# Shaping a nanobody against a DUF4258 protein

The starting design is a nanobody that lays all three CDR loops and part of its framework against a DUF4258 domain-containing protein from Fibrobacteraceae.

Target: MNIRISDHAKQHMASCSITEQEVRDLFDEKIPVVKAYQSKEYEDCIEILAEISGKYCKIVYSYITNTVTTAFKLRKNQWLKLTK

Starting design: EVQLVESGGGLVQPGGSLRLSCAASGVTFSSLVMGWFRQAPGKGREFVATHFSLGSVSRTNYADSVKGRFTISRDNAGNSVYLQMNSLRAEDTAVYYCLFRFRTGGGGYYNSSYWGQGTQVTVSS

Predicted complex (target, then binder):
């Protein structure tokens, strides 16, 4: 899979136990996307919500640079508000 | 290699309409993102409209400045994307670019950002 993952995203993923392969599996449609939307916070980005190995995750993807710019685990309350 | 050709620009009076087209050639697999962006003189490129698709999720998004006036669409084969622009205003004057971002799984093509040469839209009395 040829998406890029930034060093910033790798640091956050490591602290949240989200692997690079899991993120690549998301873009390969091996992990279901729950919700996706144009980011209001990050310019030229789509925010993707998925449950990955029991973790509620937000993946921020820049379609200009083809890069996951950040990714992190959400608390259950945050997840429920975003996926309502 | 994928090539993008934008067309449909021109000179139009305020309140008028234009339909932009962007044809992608050399593509045999689905797009992750299809979009329109614009660049006005002396300004950076700005988002106009996108269509995102991954798995069962798809979303069409518009910049606030164009909501209700512009509509992004695509043909049934998915090789062309269109921007219907209604109720045009002077501030819509810009070079309009299309962008395709293709899926990389199994299909063989890589994550190229493709920008065409653009098509000029000028809204003037």
């Amino acid at each position: 899979m040829n998406i890029r993952i930034s060093d910033h995203a790798k640091q956050h993923m490591a602290s949240c136990s989200i692997t690079e392969q899991e993120v690549r599996d998301l873009f390969d449609e091996k992990i279901p996307v729950v919700k996706a939307y144009q980011s209001k916070e990050y310019e030229d980005c789509i925010e993707i919500l998925a449950e990955i190995s029991g973790k509620y995750c937000k993946i921020v993807y820049s379609y200009i640079t083809n890069t996951v710019t950040t990714a992190f685990k959400l608390r259950k309350n945050q997840w429920l508000k975003l996926t309502k | 290699e994928v090539q993008l050709v934008e067309s449909g620009g021109g000179l139009v009076q305020p309140g008028g309409s234009l339909r932009l087209s962007c044809a992608a050639s050399g593509v045999t697999f689905s797009s992750l993102v299809m979009g329109w962006f614009r660049q006005a003189p002396g300004k950076g490129r700005e988002f106009v409209a996108t269509h995102f698709s991954l798995g069962s999720v798809s979303r069409t998004n518009y910049a606030d400045s164009v909501k209700g006036r512009f509509t992004i669409s695509r043909d049934n084969a998915g090789n062309s994307v269109y921007l219907q622009m209604n109720s045009l205003r002077a501030e819509d004057t810009a070079v309009y670019y299309c962008l395709f971002r293709f899926r990389t799984g199994g299909g063989g093509y890589y994550n190229s950002s493709y920008w065409g040469q653009g098509t000029q839209v000028t809204v003037s009395s």

Numbering runs sequentially along each chain. The binder's V33, F37 and L99 gather around target Y63, while its F52 rests on target A36, I46 and I48. Binder R45 and R103 form salt bridges with target D44 and E29, respectively. All structures and binding changes here are a model's predictions, not measurements.

## F52→M and R101→K

What happens with methionine at 52 and lysine at 101? The candidate is predicted to bind far worse. Binder F52 sat on a hydrophobic patch, and R101 hydrogen-bonded to the backbone of target Y63 and I64. Their replacements cannot be placed reliably, so the cause stays open.

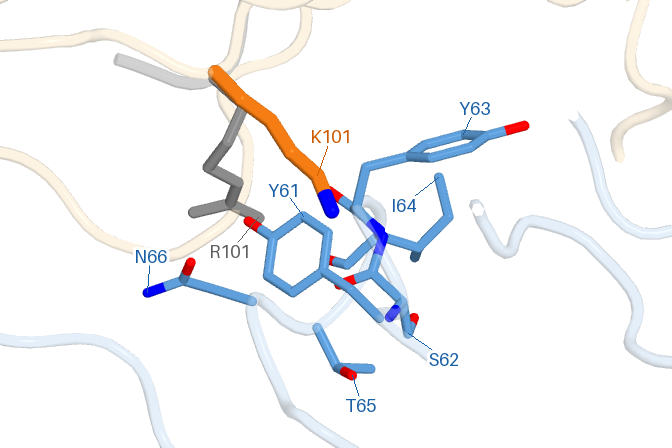
R101→K overlaid on the earlier pose near target Y63, I64 and N66, with the old side chain gray, the new orange and the target blue. The close-ups each come from a single predicted structure, whose polar contacts are dashed; the text counts only contacts that most of the models share.

## R101→T and F102→Y

How do threonine at 101 and tyrosine at 102 fare? This pair is predicted to bind better and becomes the current lead. T101 trades arginine's hydrogen bonds for contact with target Y63, while position 102 still has no steady partner. Binder Y109 and Y110 gain target I3 and M1, respectively, suggesting that CDR3 settles differently.

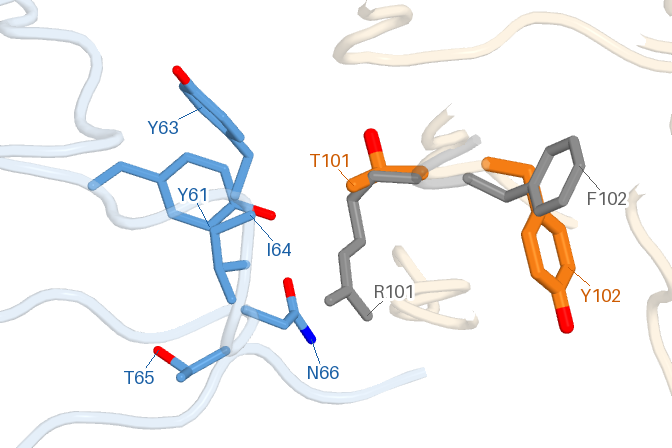
R101→T and F102→Y with target Y61, Y63 and N66.

## T101→L, Y109→V and Y110→D

What if CDR3 takes leucine, valine and aspartate together? Predicted binding is worse. L101 touches target Y61 instead of Y63, V109 keeps target I3 but loses F27, and D110 lets go of target M1. Any of these could contribute.

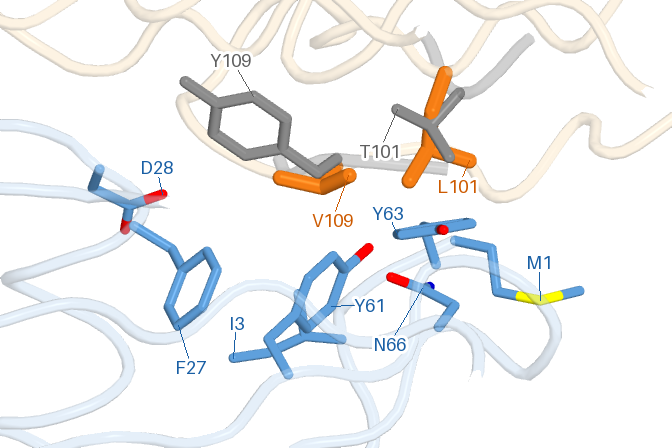
Y109→V and T101→L with target I3, F27, Y61 and Y63.

## F52→W

Does a larger ring suit position 52? Tryptophan is predicted to bind far worse. It keeps target A36 and I46 but loses I48, and binder Y109 leaves target I3. Since this substitution comes alone, the patch appears to favor phenylalanine's shape over added bulk.

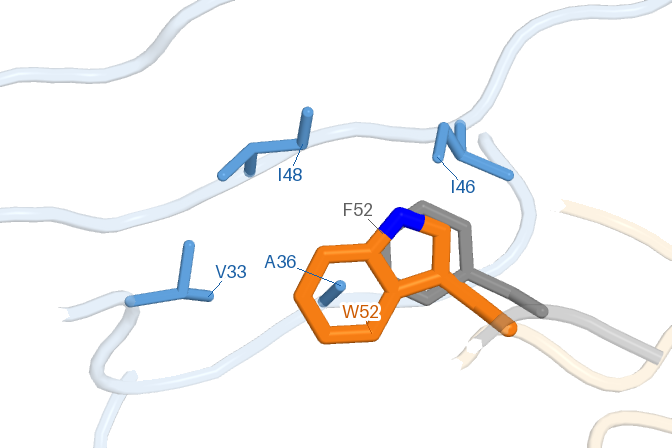
F52→W beside target A36, I46 and I48.

## V33→A, T50→G and L54→I

What comes of trimming 33 and 50 while putting isoleucine at 54? The result is predicted to bind far worse. In the current lead, V33 touches target Y63, T50 hydrogen-bonds to target Q38, and L54 meets target F27, E29 and V33. No dependable arrangement emerges to show which change matters.

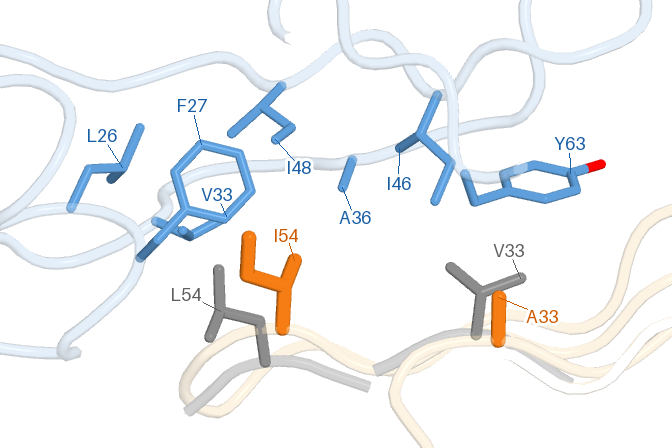
L54→I and V33→A with target F27, V33 and Y63.

## L32→M, R59→Y and T101→K

And methionine, tyrosine and lysine, one in each CDR? This candidate is predicted to bind far worse, and its placement is uncertain. L32 lay against target F27 and Y61, R59 grazed target A36 and Y37, and T101 met target Y63. Lysine at 101 has now accompanied two large setbacks, though never alone.

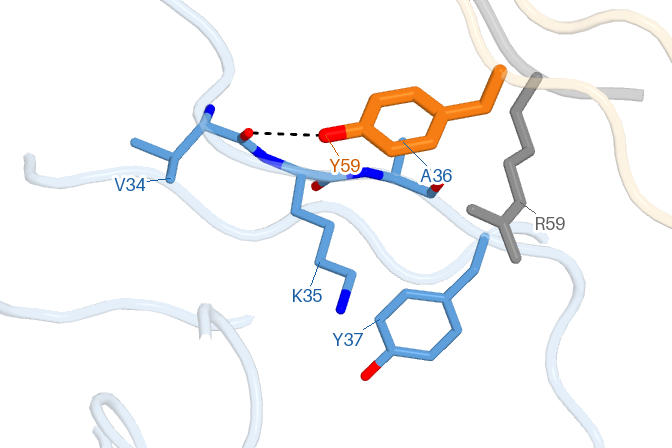
R59→Y near target A36 and Y37.

## G105→T

Does replacing a flexible CDR3 glycine with threonine matter? Predicted binding is essentially unchanged, and the current lead stays. Neither residue makes lasting contact with the target, which probably explains the tolerance.

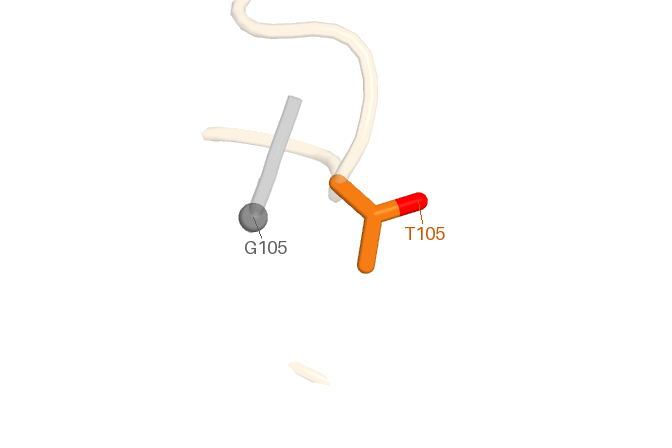
G105→T, with no target residue close enough to draw.

## S30→R, Y110→E and S113→A

What do two new charges and an alanine bring? Together they are predicted to bind worse. R30 gains a salt bridge to target E29, and A113 sits more firmly on target I64. However, E110 gives up target M1 and only skims N2 and N66, while binder Y109 loses target I3 and F27. A new salt bridge does not guarantee a net gain.

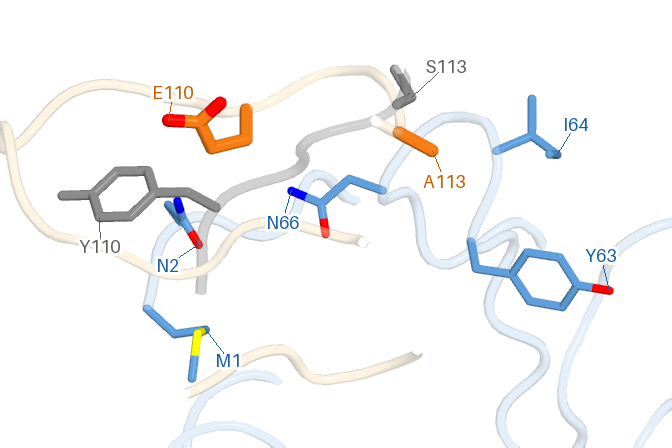
S113→A and Y110→E with target M1, N2, I64 and N66.

## N111→L

Can leucine stand in for asparagine at 111? It is predicted to bind worse. Asparagine's hydrogen bond to the backbone of target I64 disappears, although L111 reaches target I3 and Y61 and bonds through its backbone to M1 and N66. Those additions apparently do not compensate for losing the polar side chain.

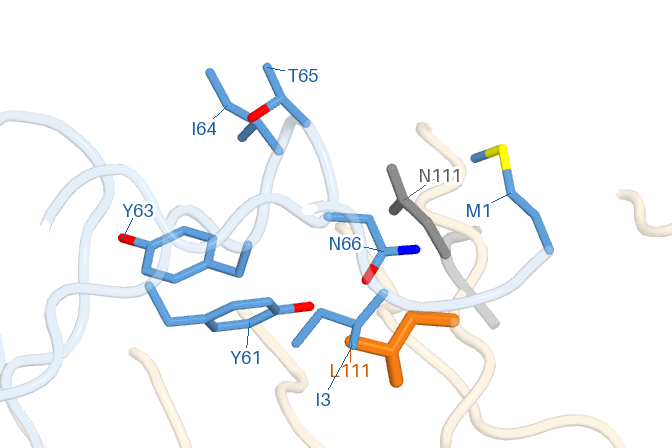
N111→L among target M1, I3, Y61, I64 and N66.

## V33→M, L54→W and Y109→R

How does the interface take bulkier residues at 33 and 54, plus arginine at 109? The candidate is predicted to bind far worse. M33 retains target Y63, W54 spreads onto target L26 and I48, and R109 disengages. Binder L32 loses target F27 and binder F52 loses target I48, so tryptophan may be crowding its neighbors.

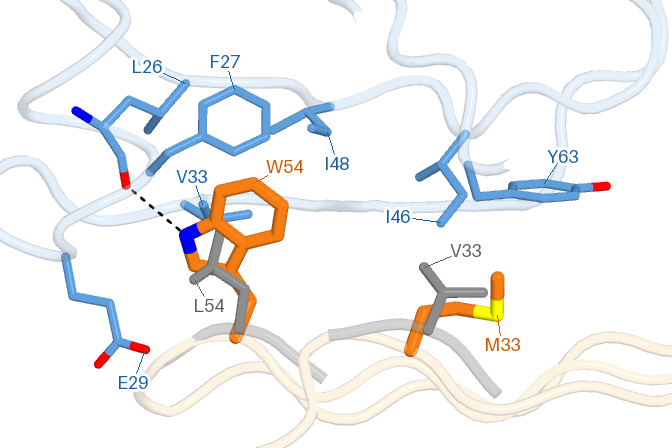
L54→W and V33→M with target L26, F27, I48 and Y63.

## L99→S

What about serine alone at 99? Predicted binding is far worse, with no trustworthy model of the complex. Leucine lay against target Y63, and a small polar side chain probably leaves that ring poorly covered.

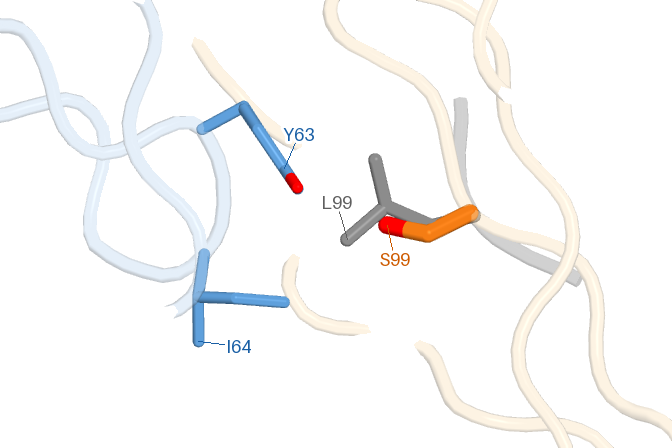
L99→S near target Y63 and I64.

## F29→S, S30→R and Y110→S

Suppose two aromatics become serine and position 30 becomes arginine: what follows? This candidate is predicted to bind far better and becomes the current lead. Positions 29 and 30 have no steady target contact before or after. S110 exchanges tyrosine's contact with target M1 for a backbone hydrogen bond to N2.

Elsewhere, binder T101 gains a hydrogen bond to target Y61 and binder N111 meets target R4, while Y109 releases target I3 and F27. CDR3 seems to reseat, but no single substitution can take the credit.

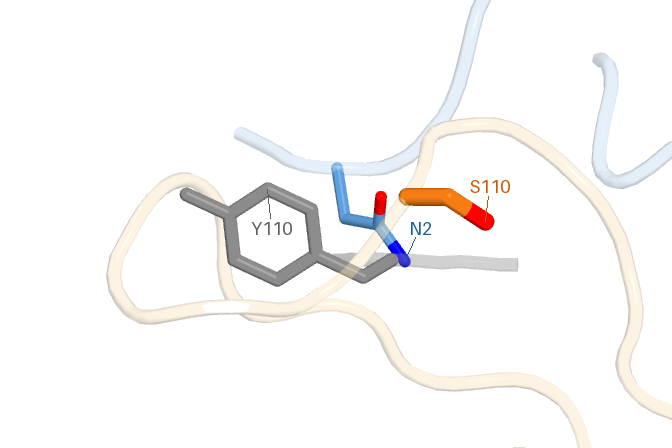
Y110→S beside target N2, with the old binder overlaid on the new pose.

## L99→I, R103→F and Y109→R

Where do isoleucine, phenylalanine and arginine in CDR3 take us? To a candidate predicted to bind far worse. I99 keeps target I64 but loses Y63. F103 touches target M1 and F27, without arginine's salt bridge to E29 or backbone bond to N2. Binder T101 also loses its bond to target Y61, suggesting a wider disturbance of the loop.

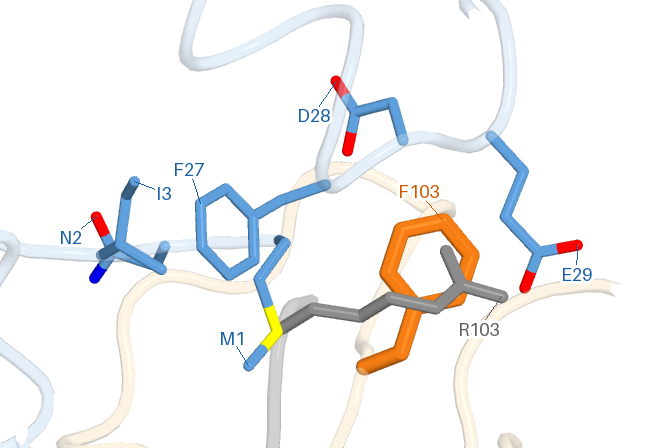
R103→F with target M1, N2, F27 and E29.

## R59→I

What does isoleucine do at 59? It is predicted to bind better and joins the current lead. Where arginine only brushed target A36 and Y37, isoleucine nestles against both and reaches I46. A compact nonpolar side chain plausibly suits this strand surface. Binder Y102 also gains a backbone hydrogen bond to target N66.

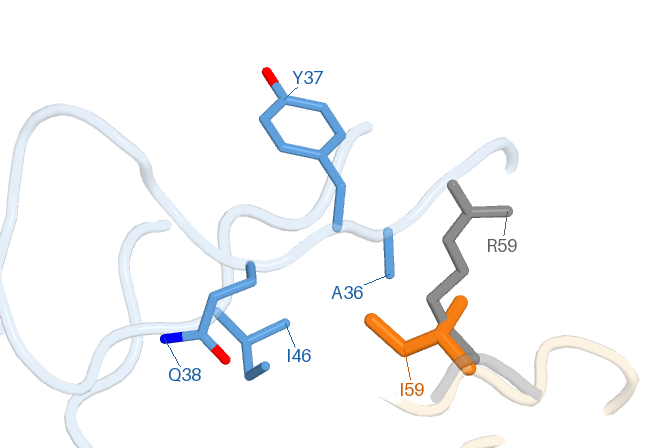
R59→I beside target A36, Y37 and I46.

## F52→I and R103→Y

Do isoleucine at 52 and tyrosine at 103 suit their sites? The pair is predicted to bind far worse. I52 retains only target I46. Y103 lies against target M1 and D28, giving up arginine's contacts with N2, I3, F27 and E29. Both regions change, so their effects cannot be separated.

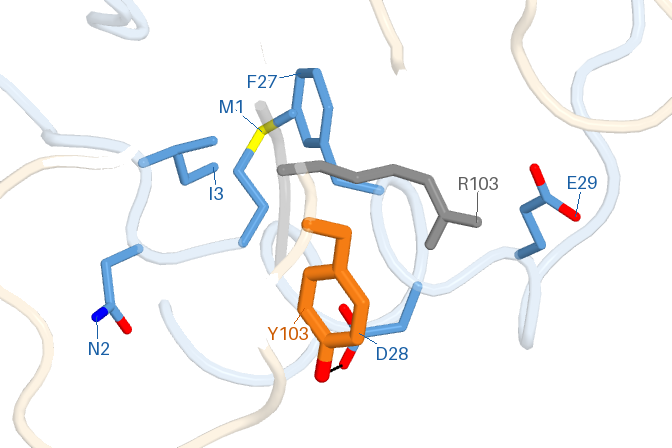
R103→Y with target M1, F27, D28 and E29.

## L32→V

What if leucine at 32 shortens to valine? The candidate is predicted to bind worse. Leucine spans target F27 and Y61, whereas valine scarcely reaches Y61, so length seems to matter. Binder R103 also loses close packing against target I3 and E29.

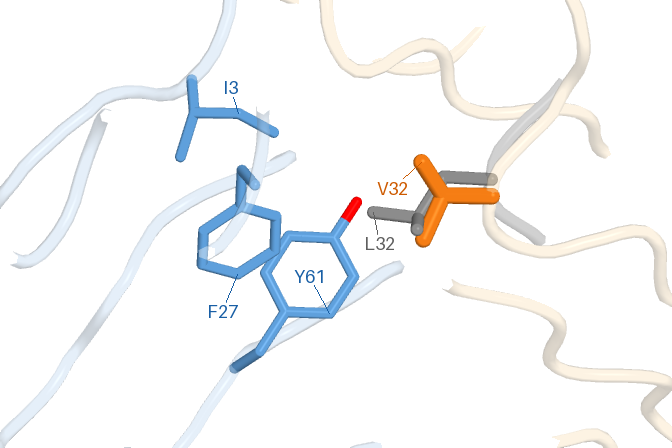
L32→V near target I3, F27 and Y61.

## What this target wants

The best design carries F29→S, S30→R, R59→I, R101→T, F102→Y and Y110→S. It is predicted to bind far better than the start, with a confidently modelled interface.

Final design: EVQLVESGGGLVQPGGSLRLSCAASGVTSRSLVMGWFRQAPGKGREFVATHFSLGSVSITNYADSVKGRFTISRDNAGNSVYLQMNSLRAEDTAVYYCLFTYRTGGGGYSNSSYWGQGTQVTVSS

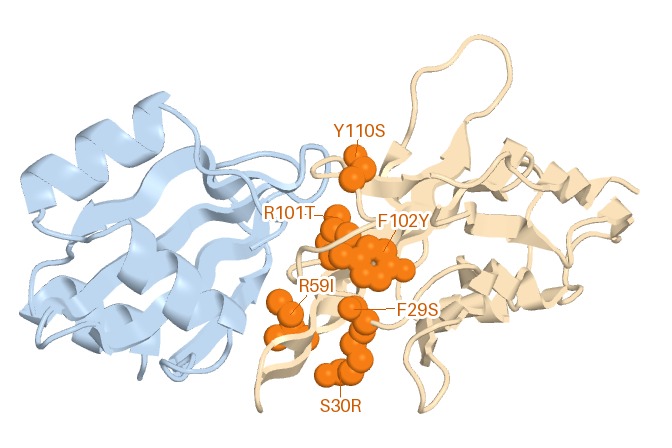
The final complex, with the target pale blue, the binder pale orange and changed side chains as orange spheres.

The predictions favor closely fitted hydrophobic side chains: binder F52 and I59 on the target strands around A36 and I46, L32 across target F27 and Y61, and L99 with V33 and F37 around target Y63. Single substitutions support the choices at 32, 52, 59 and 99.

Elsewhere in CDR3, they favor polar residues: asparagine at 111, threonine at 101 bonding to target Y61, arginine at 103 pairing with target E29, and serine at 110 beside target N2. The evidence for 101, 103 and 110 comes only from combined substitutions.

They argue against enlarging binder F52 to tryptophan, shortening L32, putting serine at 99 or putting leucine at 111. More tentatively, they disfavor lysine at 101, aromatics at 103 and acidic residues at 110.